Side-chain changes in a nanobody against an Actinomycetes DUF3168 protein

Target, a DUF3168 domain-containing protein from Actinomycetes: MTALTPAVATAVDALREHFAGKPVEVTPDGAGGAFVIVNDIEVGPSYTPSTTWLGFQVSAAYPSADVYPHYTGKLTRTDGQPHGPAIQQVDWQNRPAMQLSRRSNGWRAGIDNAALKAEKVITWLVTQ

Starting nanobody, numbered sequentially like the target: QVQLVESGGGSVQAGGSLRLSCAASGKTLSDYAMGWFRQAPGKEREGVAALVALQGVTYYADSVKGRFTVSLDNAKNTVYLQMNSLKPEDTALYYCAASDDLGGDYDRPAGMDYWGQGTQVTVSA

Folding the sequences together gives this model.
């Protein structure tokens, strides 16, 4: 098992702090990065279920590399509409999942980070 | 550039099985989003299955779920499509494709960067 790079370990610590009170699962990816799952993410009454998990990989190239894409459990919109084009139904890490394809336009190390990116993606999902 | 070569196509009767192979030279396929697509005469090319090994992602079109399985053999640098319980509507030219974008639209032809030449699958009633 390859240890997390210092930058990835720092990102994991920041994620645990940003999502304090929510269970965070971290699995080394074998190359210095990590797969992260944040549980108990509230996505509100626009979805069923209204809470889910958020998953993503922080690669060994972080912080230079974007954190992209993100994954949640399968959600159904309560308004009966289909999901938009940035959401794709997949299996991720042997879990039924939705892929949320929100690549950063101009990722900036030191300004953009894994925790802020995760929050941006959650906010986007909630306001769809 | 990645060079993709499909093989394993042929004719079978309905209910039969085939395994398609997609081999590459020059690049490690586990670094790509890999997809299988098919095109029947008079129809648009459609996504069949995909595998994104680095993310642990698989995708199957609804029409093939439970019958088709995509896999990767790292040692042979080869992606496979195992096709079981074949039906006449599976008759098509099957393509292997790859993309650098691991989070892209690999269930659609427009989301793929590199394509093989295709291998014909014909399923008789």
């Amino acid at each position: 098992m390859t240890a997390l790079t210092p930058a990835v370990a720092t990102a994991v610590d920041a994620l645990r702090e940003h999502f304090a009170g929510k269970p965070v699962e971290v699995t080394p990816d074998g190359a210095g990065g990590a797969f992260v799952i944040v549980n108990d993410i509230e996505v509100g009454p626009s979805y069923t279920p209204s809470t889910t998990w958020l998953g993503f990989q922080v690669s060994a190239a972080y912080p230079s590399a974007d954190v992209y894409p993100h994954y949640t459990g399968k959600l159904t919109r309560t308004d009966g509409q289909p999901h938009g084009p940035a959401i794709q139904q997949v299996d991720w890490q042997n879990r039924p999942a939705m892929q949320l394809s929100r690549r950063s336009n101009g990722w900036r190390a030191g300004i953009d980070n894994a925790a802020l990116k995760a929050e941006k993606v959650i906010t986007w999902l909630v306001t769809q | 550039q990645v060079q993709l070569v499909e093989s394993g196509g042929g004719s079978v009767q309905a209910g039969g099985s085939l395994r398609l192979s997609c081999a590459a030279s020059g690049k490690t396929l586990s670094d790509y989003a890999m997809g299988w697509f098919r095109q029947a005469p008079g129809k648009e090319r459609e996504g069949v299955a995909a595998l994104v090994a680095l993310q642990g992602v698989t995708y199957y079109a609804d029409s093939v779920k439970g019958r088709f399985t995509v896999s990767l053999d790292n040692a042979k640098n080869t992606v496979y499509l195992q096709m079981n319980s074949l039906k006449p509507e599976d008759t098509a030219l099957y393509y292997c494709a790859a993309s650098d974008d691991l989070g892209g639209d690999y269930d659609r032809p427009a989301g793929m960067d590199y394509w093989g030449q295709g291998t014909q699958v014909t399923v008789s009633a």

All structures and binding effects here came from computation rather than measurement.

Mutant 1. With the binder's Tyr106 changed to Gln in CDR3, predicted binding worsened sharply. The tyrosine had rested against target Gln88 and Gln99 and hydrogen-bonded to the latter, whereas the mutant could not be placed reliably. Glutamine can also form hydrogen bonds, so the ring's reach or flat surface probably mattered. The starting design remained the baseline.

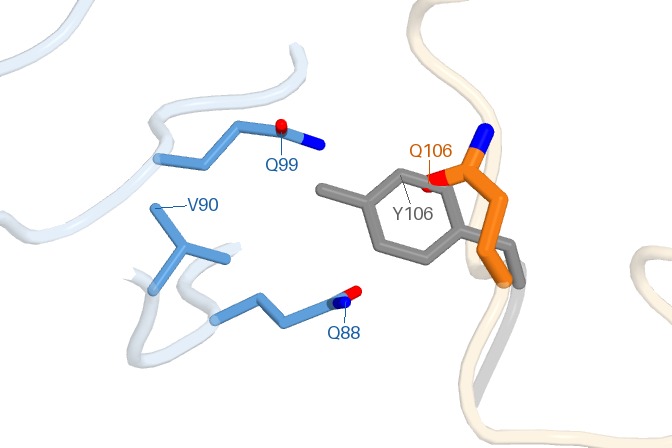
Tyr106 (gray) to Gln (orange), overlaid on the earlier pose, with target Gln88, Val90 and Gln99 (blue). In every panel, a dashed line is a polar contact in that particular model; a bond that most other predictions lack is treated as absent in the text.

Mutant 2. The verdict on Tyr59 to Gln, in CDR2, was a predicted benefit. Tyrosine had only grazed target Gln89. Glutamine hydrogen-bonded to target Gln88 and the Gln89 backbone and leaned on Val90, suggesting that a flexible amide suited this strand better. Elsewhere, the binder's Gly104 gained a backbone hydrogen bond to Gln88, while its Tyr106 stopped packing against Gln99. This mutant became the baseline.

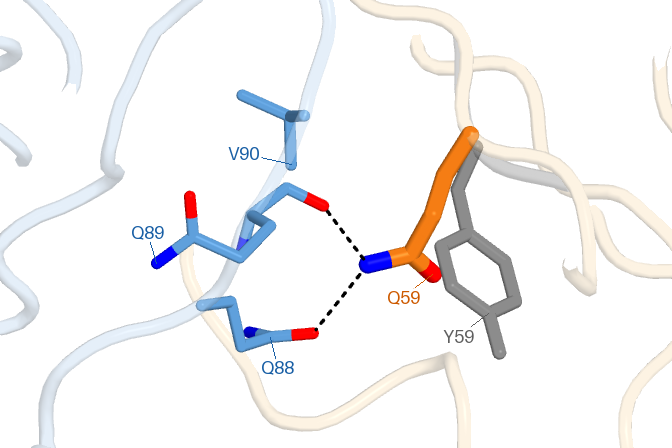
Tyr59 to Gln, with target Gln88, Gln89 and Val90.

Mutant 3. Changing Gln55 to Leu in CDR2 was expected to weaken binding greatly. The glutamine side chain had hydrogen-bonded to target Gln57 and Trp92, and its backbone to Trp92 and Gln93. Leucine has no polar tip to make those side-chain bonds, which may explain why no dependable complex emerged. The baseline kept Gln55.

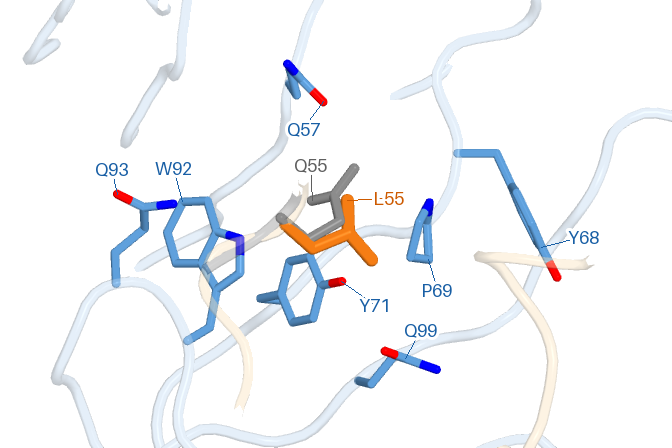
Gln55 to Leu, overlaid on the earlier pose, near target Gln57, Tyr71, Trp92 and Gln93.

Mutant 4. As I read the prediction, Gln55 to Phe was a major loss for binding. A ring might seem a natural neighbor for target Trp92, but it could not replace the amide's hydrogen bonds to that residue and Gln57. The mutant's position on the target was uncertain, and the change was dropped.

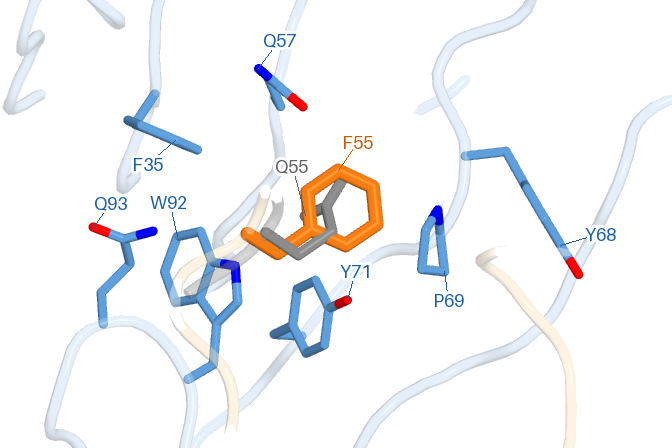
Gln55 to Phe, overlaid on the earlier pose, near target Phe35, Gln57, Tyr71 and Trp92.

Mutant 5. With Gly103 changed to Gln in CDR3, modelled binding fell steeply. The glycine's backbone had hydrogen-bonded to target Tyr68, Gln99 and Ser101, and the mutant found no trustworthy fit. Such a close approach may leave no room for a side chain, or may need a backbone bend that favors glycine. Gly103 stayed.

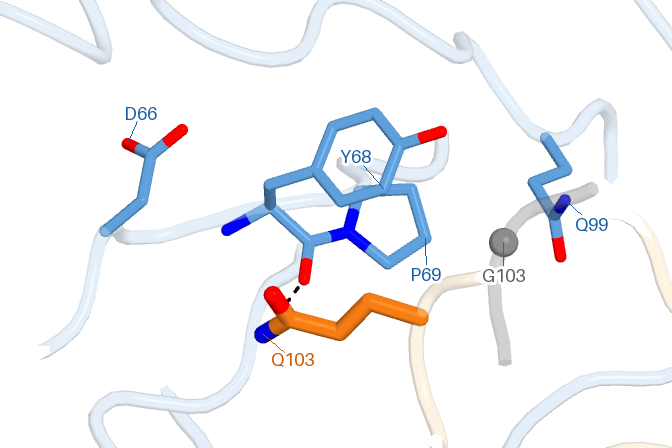
Gly103 to Gln, with target Asp66, Tyr68, Pro69 and Gln99.

Mutant 6. Val57 to Leu, in CDR2, was predicted to be highly detrimental. The binder's valine had nestled against target Tyr71, Val90 and Trp92. Leucine is also hydrophobic, yet it gave no convincing complex. This patch seemed to select for shape, perhaps because valine is shorter and branches nearer the backbone. The baseline was unchanged.

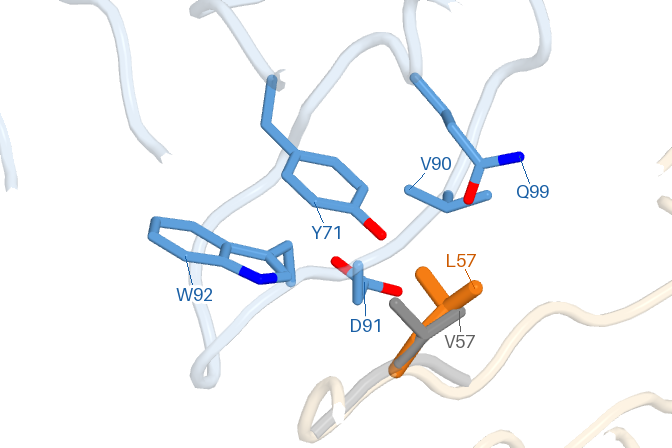
Val57 to Leu, overlaid on the earlier pose, near target Tyr71, Val90 and Trp92.

Mutant 7. Changing Thr58 to Tyr in CDR2 was expected to improve binding. Both residues made the same backbone-to-backbone hydrogen bond with target Asp91, and the binder's Gly104 lost its bond to target Gln88, so the contacts did not explain the gain. This mutant, carrying Tyr58 and Gln59, became the baseline.

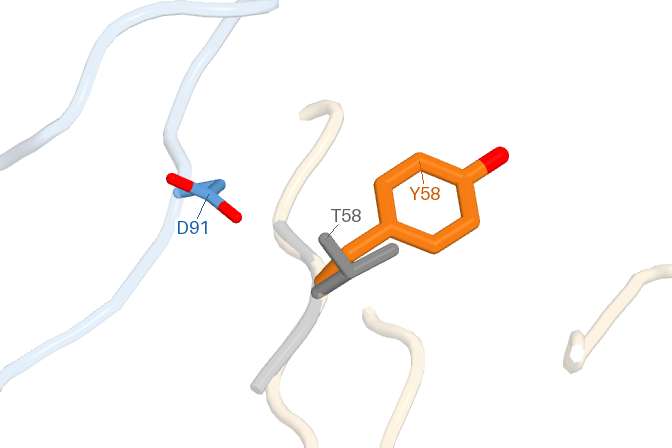
Thr58 to Tyr, with target Asp91.

Mutant 8. To my eye, Gln55 to Leu on this new baseline was a large predicted loss. Here the glutamine had packed against target Tyr71 as well as bonding to Gln57, Trp92 and Gln93. Leucine again left the complex unresolved, suggesting that nonpolar contact could not substitute for the amide. It was discarded.

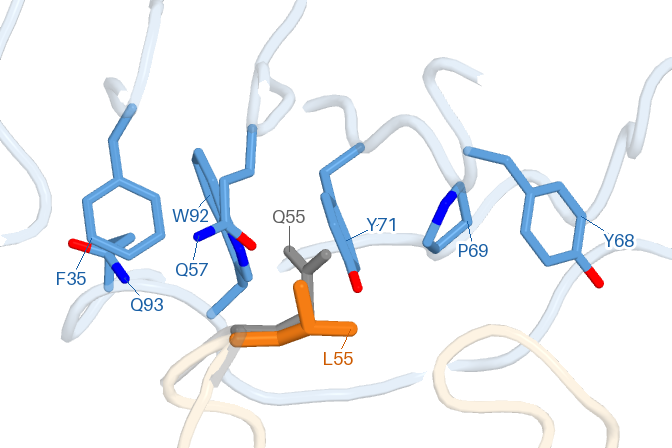
Gln55 to Leu, with target Gln57, Tyr71, Trp92 and Gln93.

Mutant 9. Computed binding with Gln55 changed to Met was far worse. Methionine resembles glutamine in length and flexibility but is a poor hydrogen-bonding partner. It produced no reliable arrangement, which pointed to the bonds with target Gln57 and Trp92 as the missing ingredient. The baseline stood.

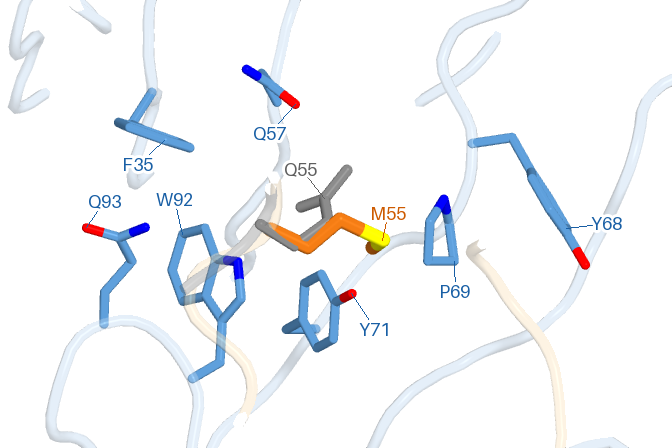
Gln55 to Met, overlaid on the earlier pose, near target Gln57, Tyr71 and Trp92.

Mutant 10. For Gln55 to Thr, the computed verdict was strongly unfavorable. Of glutamine's contacts, threonine retained only the backbone hydrogen bond to target Trp92. Though polar, it was probably too short to reach the amide's partners. The binder's Gln59 picked up packing against target Val90, while its Asp101 lost packing against Tyr68. The change was not kept.

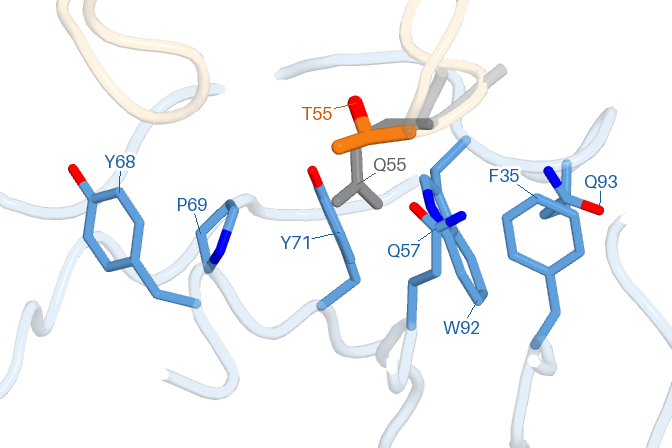
Gln55 to Thr, with target Gln57, Tyr71, Trp92 and Gln93.

Mutant 11. Changing Asp101 to Ser in CDR3 was expected to weaken binding severely. Aspartate had formed a salt bridge with target Arg103, and had both hydrogen-bonded to and pressed against Tyr68. The shorter, neutral serine could offer no charge to the arginine, a likely reason the mutant had no well-defined placement. Asp101 stayed.

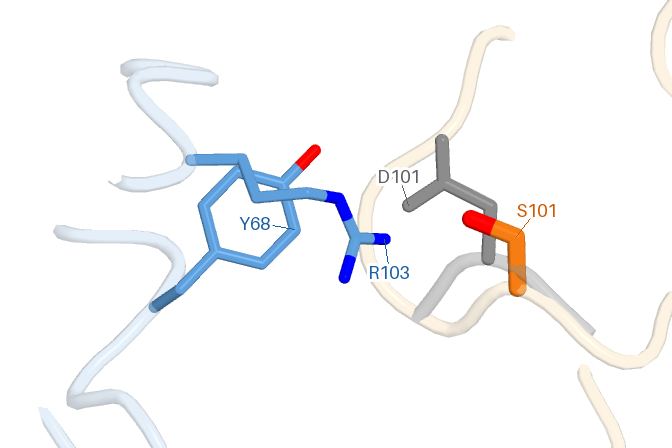
Asp101 to Ser, with target Tyr68 and Arg103.

Mutant 12. The way I saw it, Gln55 to Arg was a heavy loss for predicted binding. The nanobody adopted a different pose, with arginine forming a salt bridge to target Glu119 and touching Thr123 in place of glutamine's contacts around Trp92. The long, charged side chain apparently did not suit the original site, and the new salt bridge did not compensate. The baseline was retained.

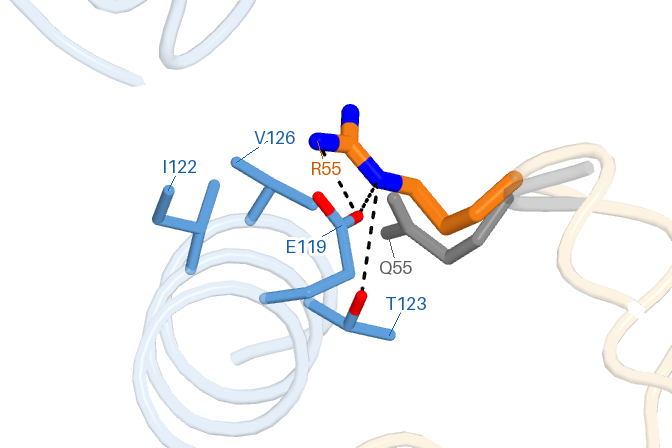
Gln55 to Arg, with the earlier binder overlaid on the new pose, near target Glu119, Ile122, Thr123 and Val126.

Mutant 13. With Gly103 changed to Ser, predicted binding deteriorated badly. No credible complex replaced the one in which glycine's backbone bonded to target Tyr68, Gln99 and Ser101. That even serine fared so poorly supported the idea of very tight space or a glycine-specific bend. The change was rejected.

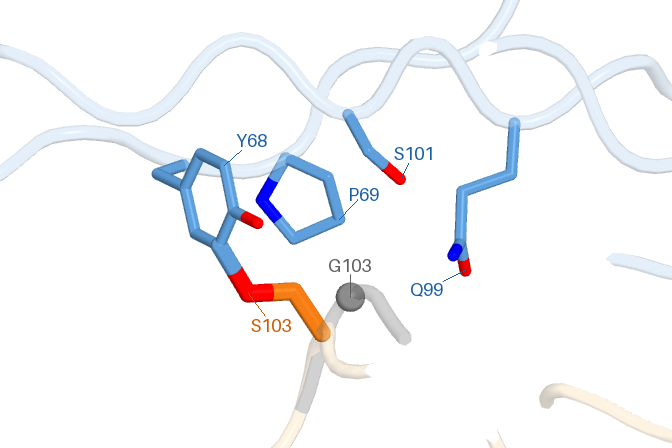
Gly103 to Ser, with target Tyr68, Pro69, Gln99 and Ser101.

Mutant 14. The prediction for Val57 to Arg was very unfavorable. It put a long, charged side chain where valine had fitted against target Tyr71, Val90 and Trp92, and the binder could not be positioned with confidence. As with leucine, excess size was a plausible cause, here perhaps compounded by burying a charge. Val57 stayed.

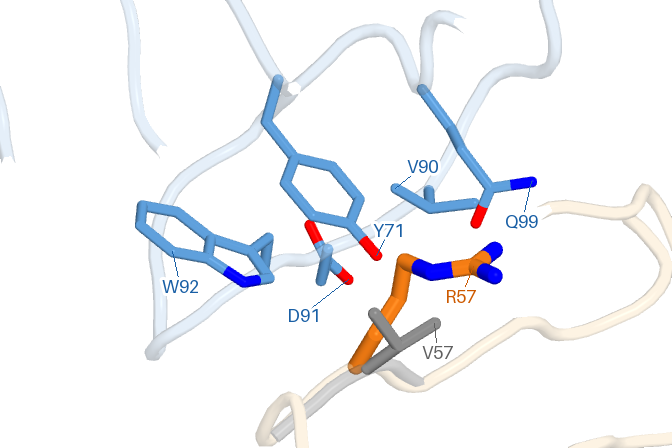
Val57 to Arg, overlaid on the earlier pose, near target Tyr71, Val90 and Trp92.

Mutant 15. Changing Asp105 to Leu in CDR3 was expected to strengthen binding. Aspartate had lain against target Gln88 without forming a salt bridge. Leucine kept that contact and also reached Ala86, so a nonpolar side chain seemed a better match. The binder's Gln59 and Gly104 regained hydrogen bonds to Gln88, and Gln59 added packing against Val90. This mutant became the baseline.

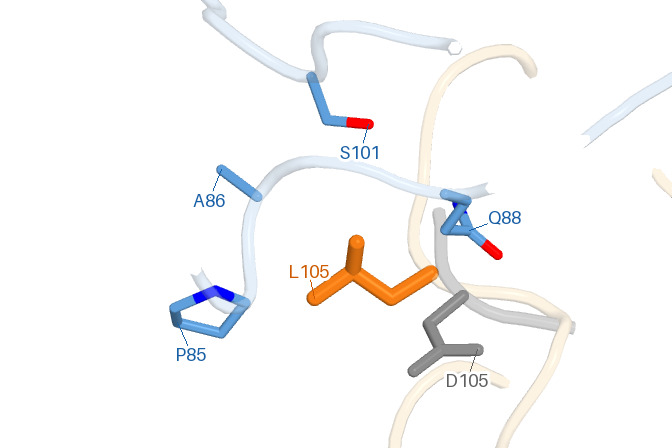
Asp105 to Leu, with target Pro85, Ala86, Gln88 and Ser101.

The best design combined Tyr59 to Gln, Thr58 to Tyr and Asp105 to Leu. Its interface was modelled with confidence, and its predicted binding was far better than the start's.

Final nanobody: QVQLVESGGGSVQAGGSLRLSCAASGKTLSDYAMGWFRQAPGKEREGVAALVALQGVYQYADSVKGRFTVSLDNAKNTVYLQMNSLKPEDTALYYCAASDDLGGLYDRPAGMDYWGQGTQVTVSA

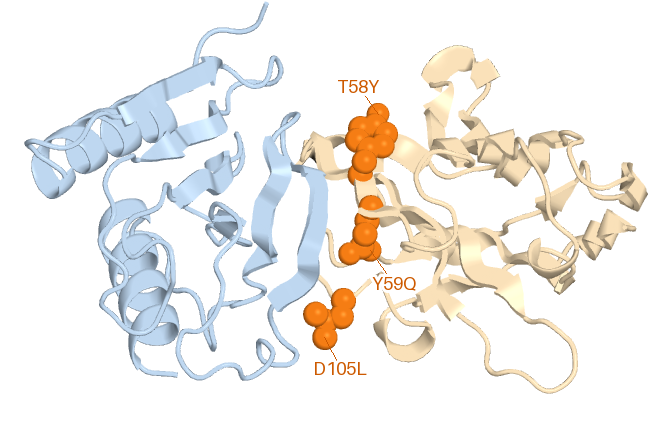
The final complex, with the target pale blue, the binder pale orange and the changed side chains as orange spheres.

In CDR2, the predictions favored Gln55, whose amide bonded to target Gln57, Tyr71 and Trp92, and compact Val57 against target Tyr71, Val90 and Trp92. Binder positions 56 and 58 paired backbone to backbone with target Gln93 and Asp91, with tyrosine preferred to threonine at 58 for unclear reasons. Gln59 supplied a flexible amide for target Gln88 and the Gln89 backbone.

In CDR3, they favored acidic Asp101 opposite target Arg103, glycine at binder position 103, nonpolar Leu105 over target Ala86 and Gln88, and Tyr106 reaching target Gln99. They argued against nonpolar, shorter or positively charged replacements for the binder's Gln55, larger residues at 57, loss of the charge at 101, any side chain at 103, and giving up the ring at 106.